Design review of an antibody Fv against an XRE family transcriptional regulator

The binder covers a patch made of helices and the short loops at their ends. One side offers an alanine, a glycine and a leucine beside a pair of tyrosines, while the other is more polar, with a histidine among arginines and glutamates. The target is a DNA-binding XRE family transcriptional regulator from Bacillota.

Target sequence: MEERPNNLLEARKSAGLSRNKAAEDLKVDPKTLYRYENGTQCPNVYVAIRLSEYYHRTVKELFPPRSGI

Starting design: VH: QVQLVQSGAEVKKPGASVKVSCKAFGYTFTSSRIHWVRQAPGQGLEWVGWILPSLGITRYAQKFQGRVTMTRDTSISTAYMELSRLRSDDTAVYYCARLVYLDGTSILDYWGQGTMVTVSS VL: DIQMTQSPSSVSASVGDRVTIACQASQSISSDLNWYQQRPGKAPQLLIYKASILHSGVPSRFSGSGSGTDFTLTINSLQPEDFATYYCQQNLRQLFTFGGGTKLEIK

Predicted structure:
């Protein structure tokens, strides 16, 4: 699924976290987190759940439906 | 029904440590953060920190950084808060509370019964 | 850290009175402010979230307003069960801060 746009960057900034700190906590490479945030890479469902738990936002809020999926 | 059950009251001397437990019932323990909030006798609520049980990630209030450690055991759905180098002004009721998502924000919906920790010579 | 200042620290009022409690944040928290009620000897309970939305089961005599830094909780026509301590709370940046509390007492 192609990501456009998502709310990952907003969630991280709202939490007051650097990308490096968030990547460390989420156990992902900072470059991968950057690609998730800018939409050039989509996380799989298990990583999306981890992001949802970490930011305390629903998956739907982090990845809003674009075409009513 | 959702319930948080805490360990019993503790009496400690200054300089000691205390570890309070919070056992969760009635929901998926790993899906929600557990917050710890304390209240000194006759005083207001003071946030101590939270733990995310699934990842073991913690955040602590600046005042407690270096003295508090929050852990969990997911196999028994239990969160722990350990406070070291106790002082008399650490005398308080310590609550655990579940964080949930509600209409675009996060709230503490279920609270434990509280654990009185008394620090005296 | 964000500081939360509540005023007044206590209020004496009679059943039927209207009471207003204020909460001020040291920096803007948009509308991300919650109110909790704590009766003596009990754990706190959620009353209002997102500054103005009543939690399920909360009577309509309670209302909240504000955004940015200045927030109020209003109780219209006080009832005996409303005599409790009220706390505002914010959770910006995954960090929680409570106000100092306002104790509402029977006059």
């Amino acid at each position: 699924m192609e990501e456009r746009p998502n709310n990952l960057l907003e969630a991280r900034k709202s939490a007051g976290l650097s990308r490096n700190k968030a990547a460390e906590d989420l156990k992902v490479d900072p470059k991968t987190l950057y690609r998730y945030e800018n939409g050039t890479q989509c996380p799989n469902v298990y990583v999306a759940i981890r992001l949802s738990e970490y930011y305390h936002r629903t998956v739907k809020e982090l990845f809003p439906p674009r075409s009513g999926i | 029904q959702v319930q948080l059950v805490q360990s019993g009251a503790e009496v400690k001397k200054p300089g000691a440590s205390v570890k309070v437990s919070c056992k969760a019932f009635g929901y998926t323990f790993t899906s929600s953060r557990i917050h710890w909030v304390r209240q000194a006798p006759g005083q207001g609520l003071e946030w101590v920190g939270w733990i995310l049980p699934s990842l073991g990630i913690t955040r602590y209030a600046q005042k407690f950084q270096g003295r508090v450690t929050m852990t969990r055991d997911t196999s028994i759905s239990t969160a722990y808060m350990e406070l070291s180098r106790l002082r008399s002004d650490d005398t308080a009721v310590y609550y655990c509370a579940r964080l949930v998502y509600l209409d675009g924000t996060s709230i503490l919906d279920y609270w434990g019964q509280g654990t009185m920790v008394t620090v005296s010579s | 850290d964000i500081q939360m200042t509540q005023s007044p620290s206590s209020v004496s009022a009679s059943v039927g009175d209207r009471v207003t409690i204020a909460c001020q944040a040291s920096q803007s928290i948009s509308s991300d402010l919650n109110w909790y009620q704590q009766r003596p000897g009990k754990a706190p309970q959620l009353l209002i979230y997102k500054a103005s939305i009543l939690h399920s089961g909360v009577p309509s005599r309670f209302s909240g307003s504000g955004s940015g830094t200045d927030f109020t909780l209003t109780i219209n026509s006080l009832q005996p069960e409303d005599f409790a301590t009220y706390y505002c709370q914010q959770n910006l940046r995954q960090l929680f801060t409570f106000g100092g509390g306002t104790k509402l007492e029977i006059k």

All structures and effects described here come from computation, not from experiment. Numbering runs sequentially along each chain shown. Binder residues are marked heavy or light, and each step is made on the running best and compared with it.

In the starting model, heavy R33 and light Q94 hydrogen bond to the backbone of target Y54. CDR-H2 lies against target D25, R50, E53 and Y54, CDR-H3 covers target H56 and reaches E61, and CDR-L3 rests on target A15 and G16.

The first step is light Q94Y, in CDR-L3, and with it the modelled complex seems more loosely bound. The glutamine sits against target A15 and bonds to the Y54 backbone, whereas the tyrosine variant has no reliable placement on the target. The bulkier side chain may fit poorly here, but there are no new contacts to confirm that.

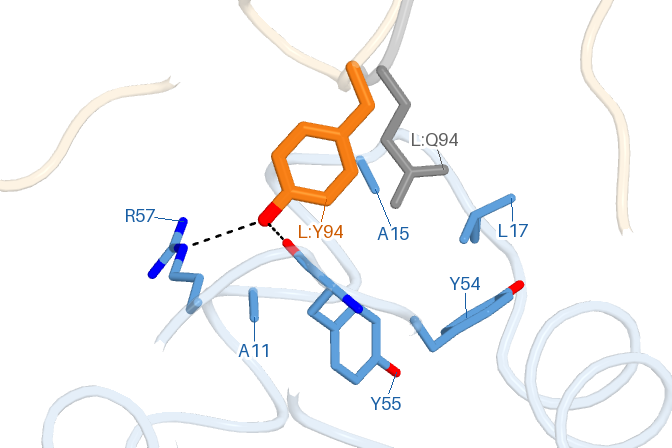
Light Q94Y near target A15, L17, Y54 and Y55, with the old side chain in gray, the new one in orange and target residues in blue. Each close-up shows one of several predicted models, with close polar atoms joined by dashes; only those that persist from model to model count as bonds in the text.

If heavy L55A + R59F were made in CDR-H2, binding would be expected to suffer. Heavy L55 leans on target R50, and heavy R59 grazes A15 and L17. The mutations shorten one side chain and remove the charge from the other, but the variant does not dock convincingly and their effects cannot be separated.

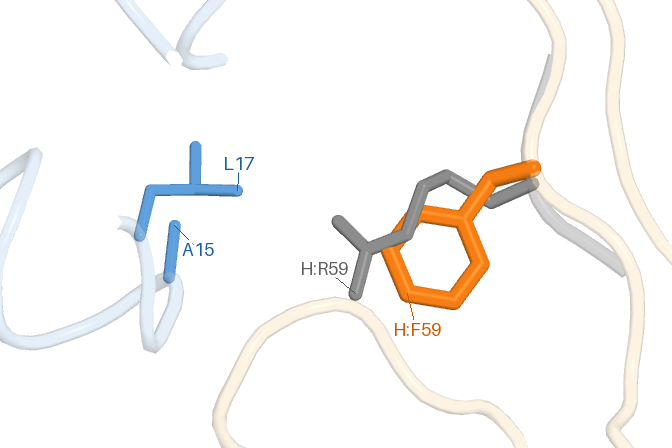
Heavy R59F beside target A15 and L17, with the variant laid onto the earlier design's pose.

The heavy S54F variant is predicted to bind less strongly. This CDR-H2 serine hydrogen bonds to target E53, which a phenyl ring cannot do. No dependable pose emerges, so the lost bond and the added bulk are only likely causes.

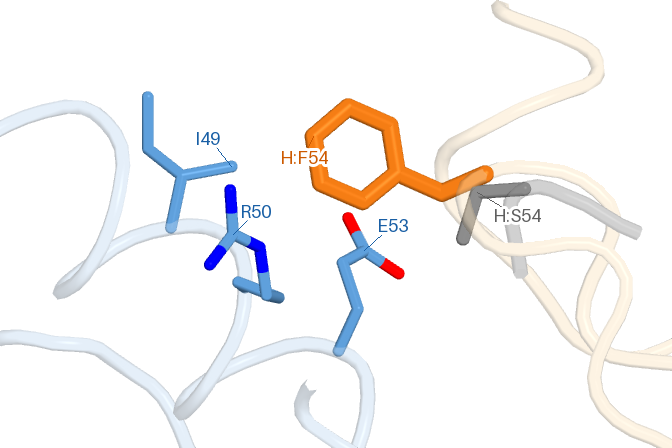
Heavy S54F with target I49, R50 and E53.

With heavy R33L + light Q94H, the predicted complex seems more loosely bound. This step replaces both residues that bond to the backbone of target Y54, one in CDR-H1 and one in CDR-L3, and the binder's position becomes uncertain. Losing those anchors is a plausible reason.

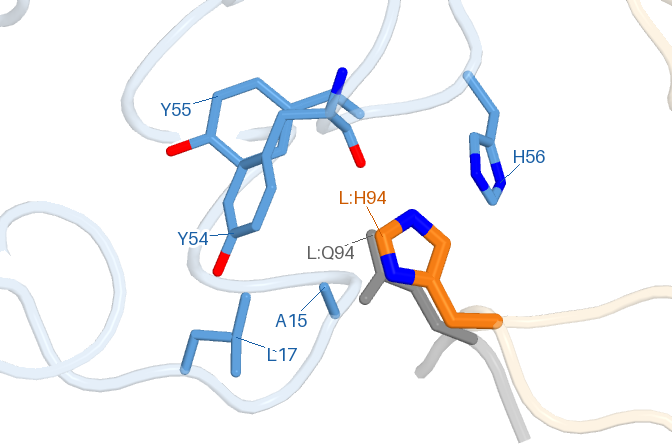
Light Q94H among target A15, L17, Y54, Y55 and H56.

If heavy Y101R were made in CDR-H3, binding would be expected to improve greatly. The tyrosine lies against target H56, R57, T58 and E61 and hydrogen bonds to E61. The arginine still touches H56 and R57, but forms a salt bridge with E61 and a hydrogen bond to the H56 backbone. Its long, charged side chain appears to serve both partners well enough to outweigh the nearby positive charge of target R57. This design becomes the running best.

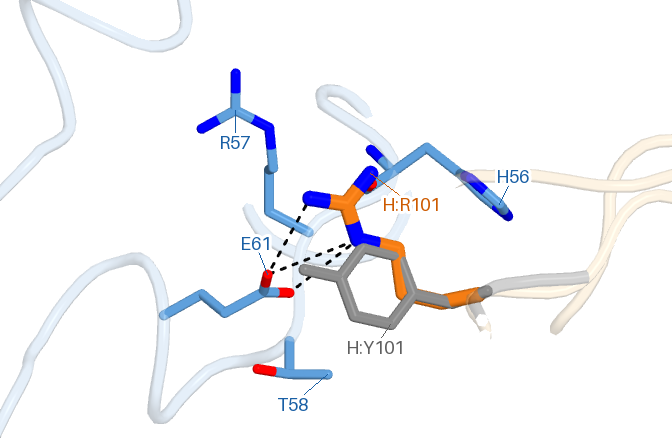
Heavy Y101R with target H56, R57, T58 and E61.

The light Q94F variant is predicted to bind about as strongly as the running best. The glutamine now touches only target A15, while the phenylalanine also reaches L17, Y54 and Y55. Elsewhere, heavy R59 gains a salt bridge to target D25 but approaches the like charge of K21. The contacts do not explain why the wider packing brings no clear gain, and the mutation is not kept.

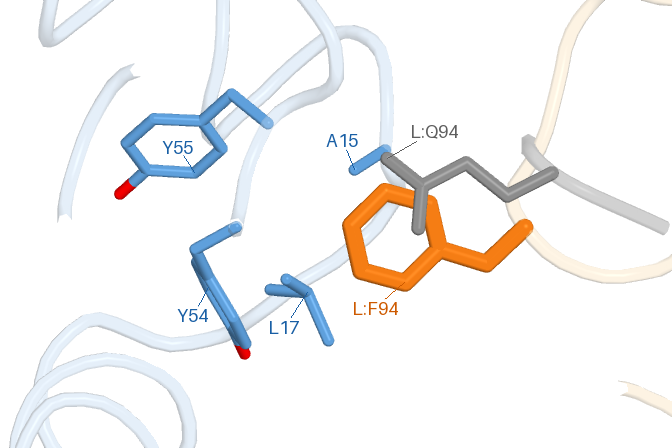
Light Q94F with target A15, L17, Y54 and Y55.

With heavy S54R + V100Q + R101Y, the modelled complex seems far more loosely bound. The step removes the serine that bonds to target E53, a valine that brushes H56, and the arginine that pairs with E61, leaving no trustworthy pose. Returning to tyrosine at heavy 101 probably accounts for part of the loss, given the effect of that exchange alone.

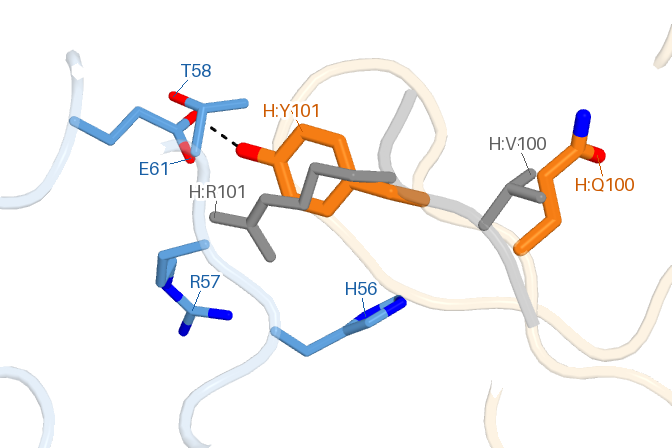
Heavy R101Y and V100Q near target H56, R57, T58 and E61.

If heavy L99N + V100L were made in CDR-H3, predicted binding would be severely compromised. Heavy 99 still rests on target H56, heavy 100 still only brushes it, and heavy R33 gains contact with it, so the contacts do not account for the drop. One possibility is that the original residues support the shape of the loop.

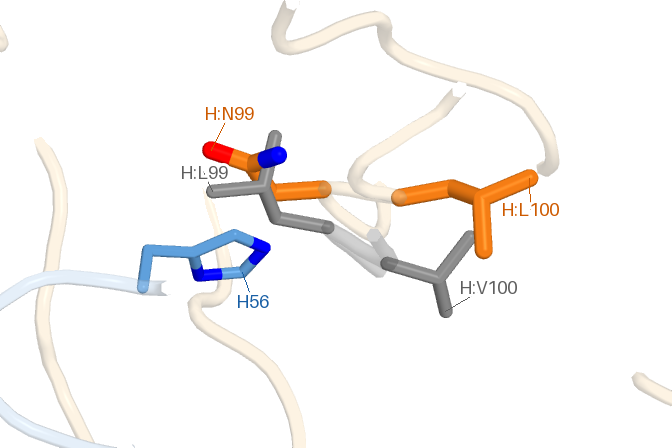
Heavy L99N and V100L beside target H56.

The heavy T30N + V100H + R101N variant is expected to bind less strongly. Heavy N101 hydrogen bonds to target H56 and E61 but gives up the salt bridge and the packing on R57. Heavy H100 stays marginal, and heavy N30 loses a faint contact with target E53, which heavy S31 now engages. Heavy R59 also nears target K21. The new hydrogen bonds may only partly replace what the arginine supplies, though three mutations share this result.

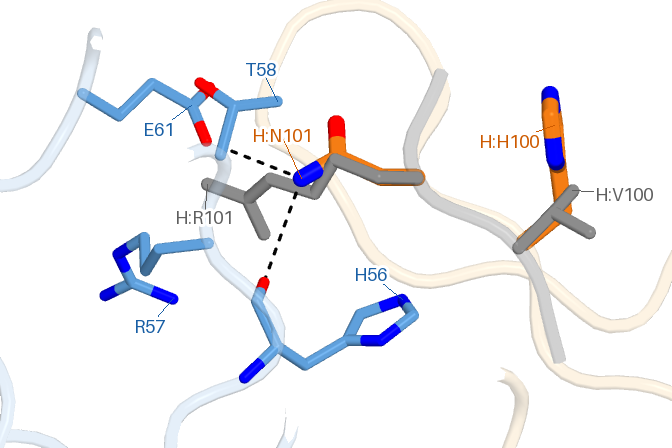
Heavy R101N and V100H with target H56, R57, T58 and E61.

With heavy R33D + heavy S54Q + light R93P, the computed complex seems much more loosely bound. The original residues respectively bond to the target Y54 backbone, bond to E53, and lie on A15 and G16. The variant cannot be placed reliably. A charge reversal, a longer side chain and a backbone-constraining proline affect three loops at once, and any could be responsible.

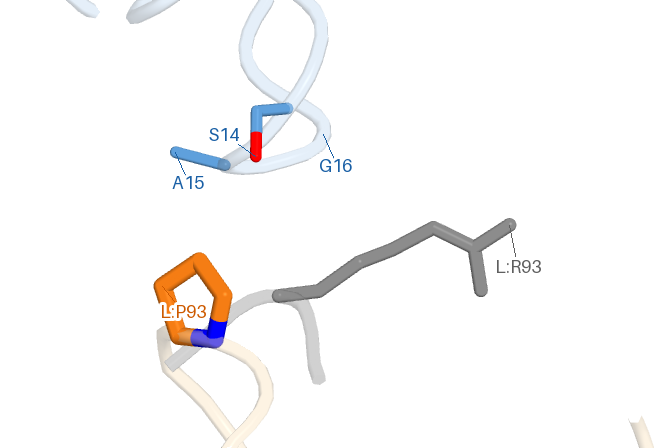
Light R93P near target S14, A15 and G16, with the variant laid onto the earlier design's pose.

If heavy R101K were made, binding would be expected to weaken greatly. Lysine keeps the salt bridge to target E61 and the bond to the H56 backbone, and it remains near the charge of R57 while no longer packing against that residue. Positive charge alone therefore seems insufficient. Arginine's flat guanidinium group may provide a fit that the compact amine cannot.

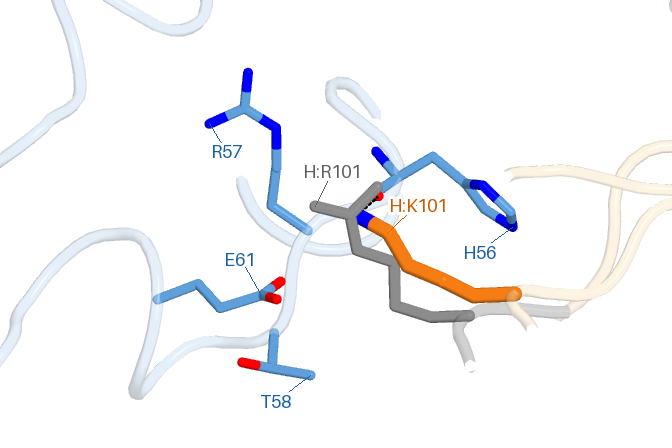
Heavy R101K with target H56, R57, T58 and E61.

The heavy L99T + R101E variant is predicted to bind far less strongly. It has no credible docked structure. In the previous pose, the glutamate would face target E61 with a like charge, and the threonine would offer H56 less nonpolar surface than leucine, so both may contribute.

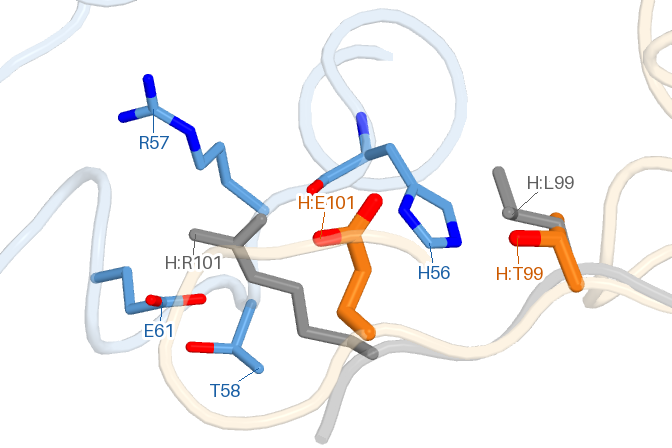
Heavy R101E and L99T near target H56, R57, T58 and E61, with the variant laid onto the earlier design's pose.

With heavy R59Q + R101K, the predicted complex seems far more loosely bound. Heavy R59 only skims target A15 and L17 beforehand, while heavy R101 engages H56, R57 and E61. Afterwards the pose is uncertain. The lysine causes a large loss by itself, so this step says little about the glutamine.

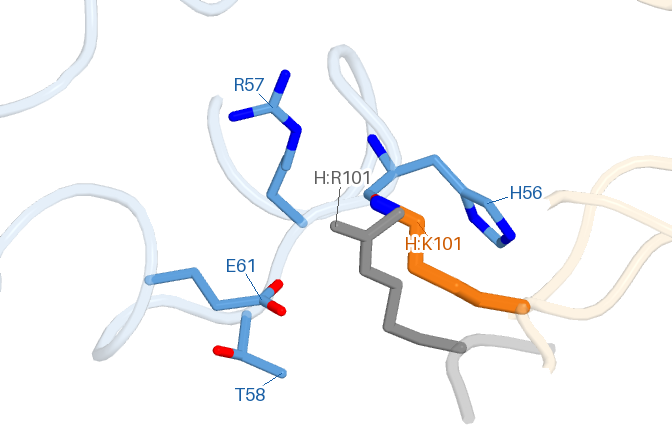
Heavy R101K beside target H56, R57, T58 and E61.

If heavy R59S were made alone, predicted binding would be compromised. The serine has no stable contact in place of the arginine's light touch on target A15 and L17. That seems a small difference, but the arginine reaches target D25 in some related models, so its length and charge may matter.

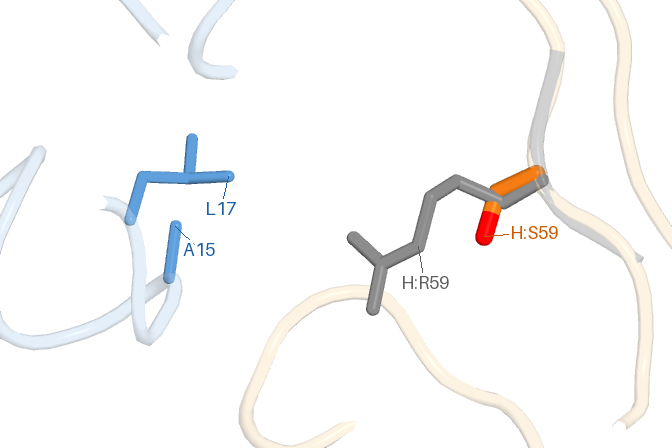
Heavy R59S with target A15 and L17.

The heavy L99D + heavy V100E + light L95T variant is expected to bind much less strongly. Heavy D99 keeps contact with target H56 and adds a hydrogen bond, heavy E100 hardly reaches it, and light 95 stays off the target. Heavy I57 gains contact with target Y54, and heavy R59 pairs with D25 near K21. These gains do not explain the result. The cost of partly burying two acidic side chains might.

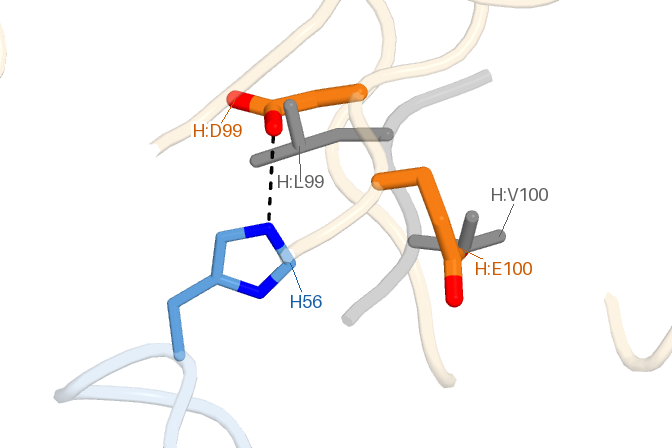
Heavy L99D and V100E beside target H56.

With heavy S32D + L55M, the modelled complex seems more tightly bound. In CDR-H1, the aspartate just reaches target H56, where the serine has no lasting contact. The methionine lies on target R50 and Y54 as the leucine does, and heavy I57 gains packing on Y54. A flexible methionine may let CDR-H2 settle, and an acid may suit the histidine, but neither is tested alone. Both join heavy R101 in the running best.

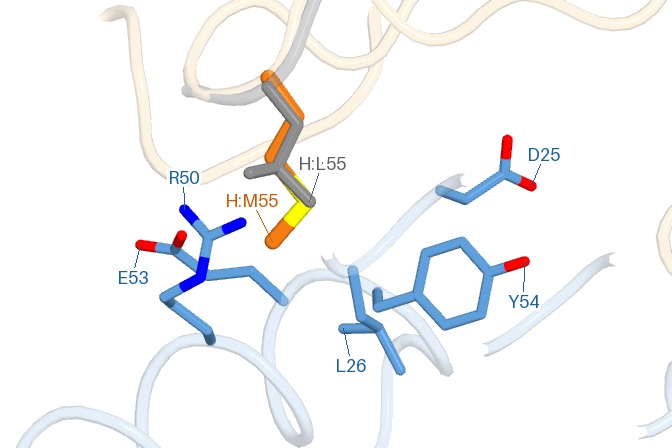
Heavy L55M among target D25, L26, R50, E53 and Y54.

If light D32Y + Q94F + L95T were made, binding would be expected to improve. Where the glutamine touches only target A15, light F94 packs against A15, L17, Y54 and Y55, and its backbone bonds to that of A15. Light L92 now meets target S14, and light R93 trades packing on A15 for a bond to the S14 backbone. Light Y32, in CDR-L1, and light T95 make no steady target contact, so any effect of theirs is presumably indirect. All three are carried forward.

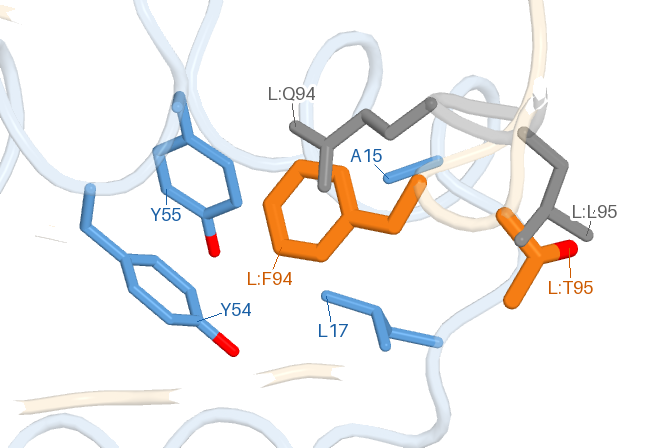
Light Q94F and L95T with target A15, L17, Y54 and Y55.

The light F94Q variant is predicted to bind less strongly. The glutamine bonds to the target Y54 backbone but loses the ring's packing and the backbone bond to A15. This isolates a contribution from the phenylalanine, which stays. Since the same residue makes little difference earlier, its benefit appears to depend on the other mutations now present.

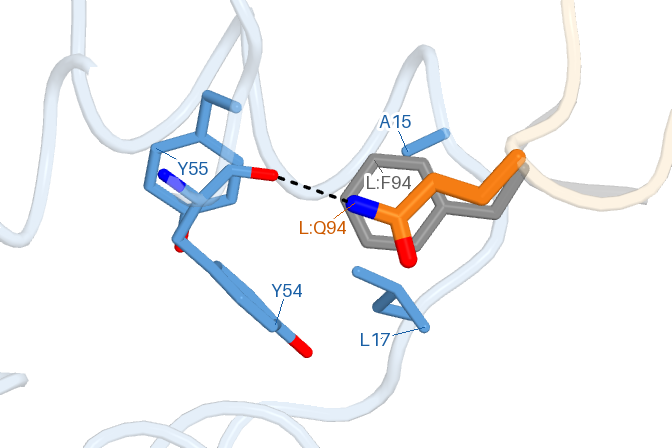
Light F94Q with target A15, L17, Y54 and Y55.

The best design overall carries heavy S32D + L55M + Y101R and light D32Y + Q94F + L95T. It is predicted to bind far better than the start, with a confidently modelled interface.

Final design: VH: QVQLVQSGAEVKKPGASVKVSCKAFGYTFTSDRIHWVRQAPGQGLEWVGWILPSMGITRYAQKFQGRVTMTRDTSISTAYMELSRLRSDDTAVYYCARLVRLDGTSILDYWGQGTMVTVSS VL: DIQMTQSPSSVSASVGDRVTIACQASQSISSYLNWYQQRPGKAPQLLIYKASILHSGVPSRFSGSGSGTDFTLTINSLQPEDFATYYCQQNLRFTFTFGGGTKLEIK

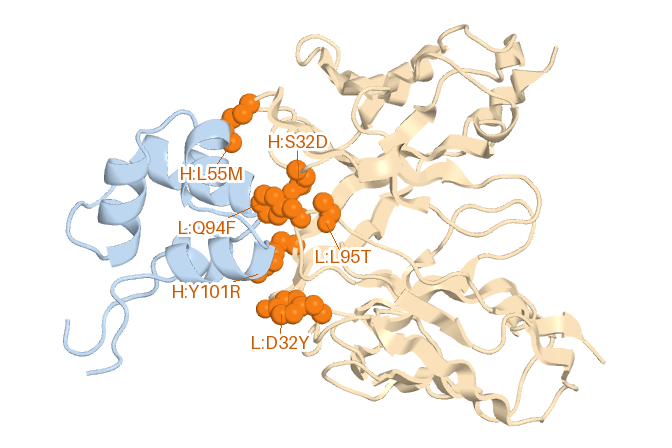
The whole final complex, with the target in pale blue, the binder in pale orange and side chains that differ from the start as orange spheres.

The predictions favor a binder that surrounds target H56 and reaches E61. Arginine at heavy 101 is the clearest preference, outperforming both tyrosine and lysine in direct comparisons. In the final model, heavy D32, S106 and the backbone of heavy L99 also hydrogen bond to target H56. At the more nonpolar patch of target A15, L17, Y54 and Y55, the predictions favor phenylalanine at light 94, in the company of the other retained mutations.

Between these sites, the favored design keeps heavy R33 for the target Y54 backbone, a small hydrogen-bonding serine at heavy 54 for target E53, nonpolar side chains at heavy 55 and 57 over target Y54, and heavy R59 for target D25. The predictions argue against phenylalanine at heavy 54, serine at heavy 59 and, at least in the starting design, tyrosine at light 94. Heavy L99 and V100 are best left as they are, since every combination that alters either is predicted to bind more weakly, although neither is tested alone.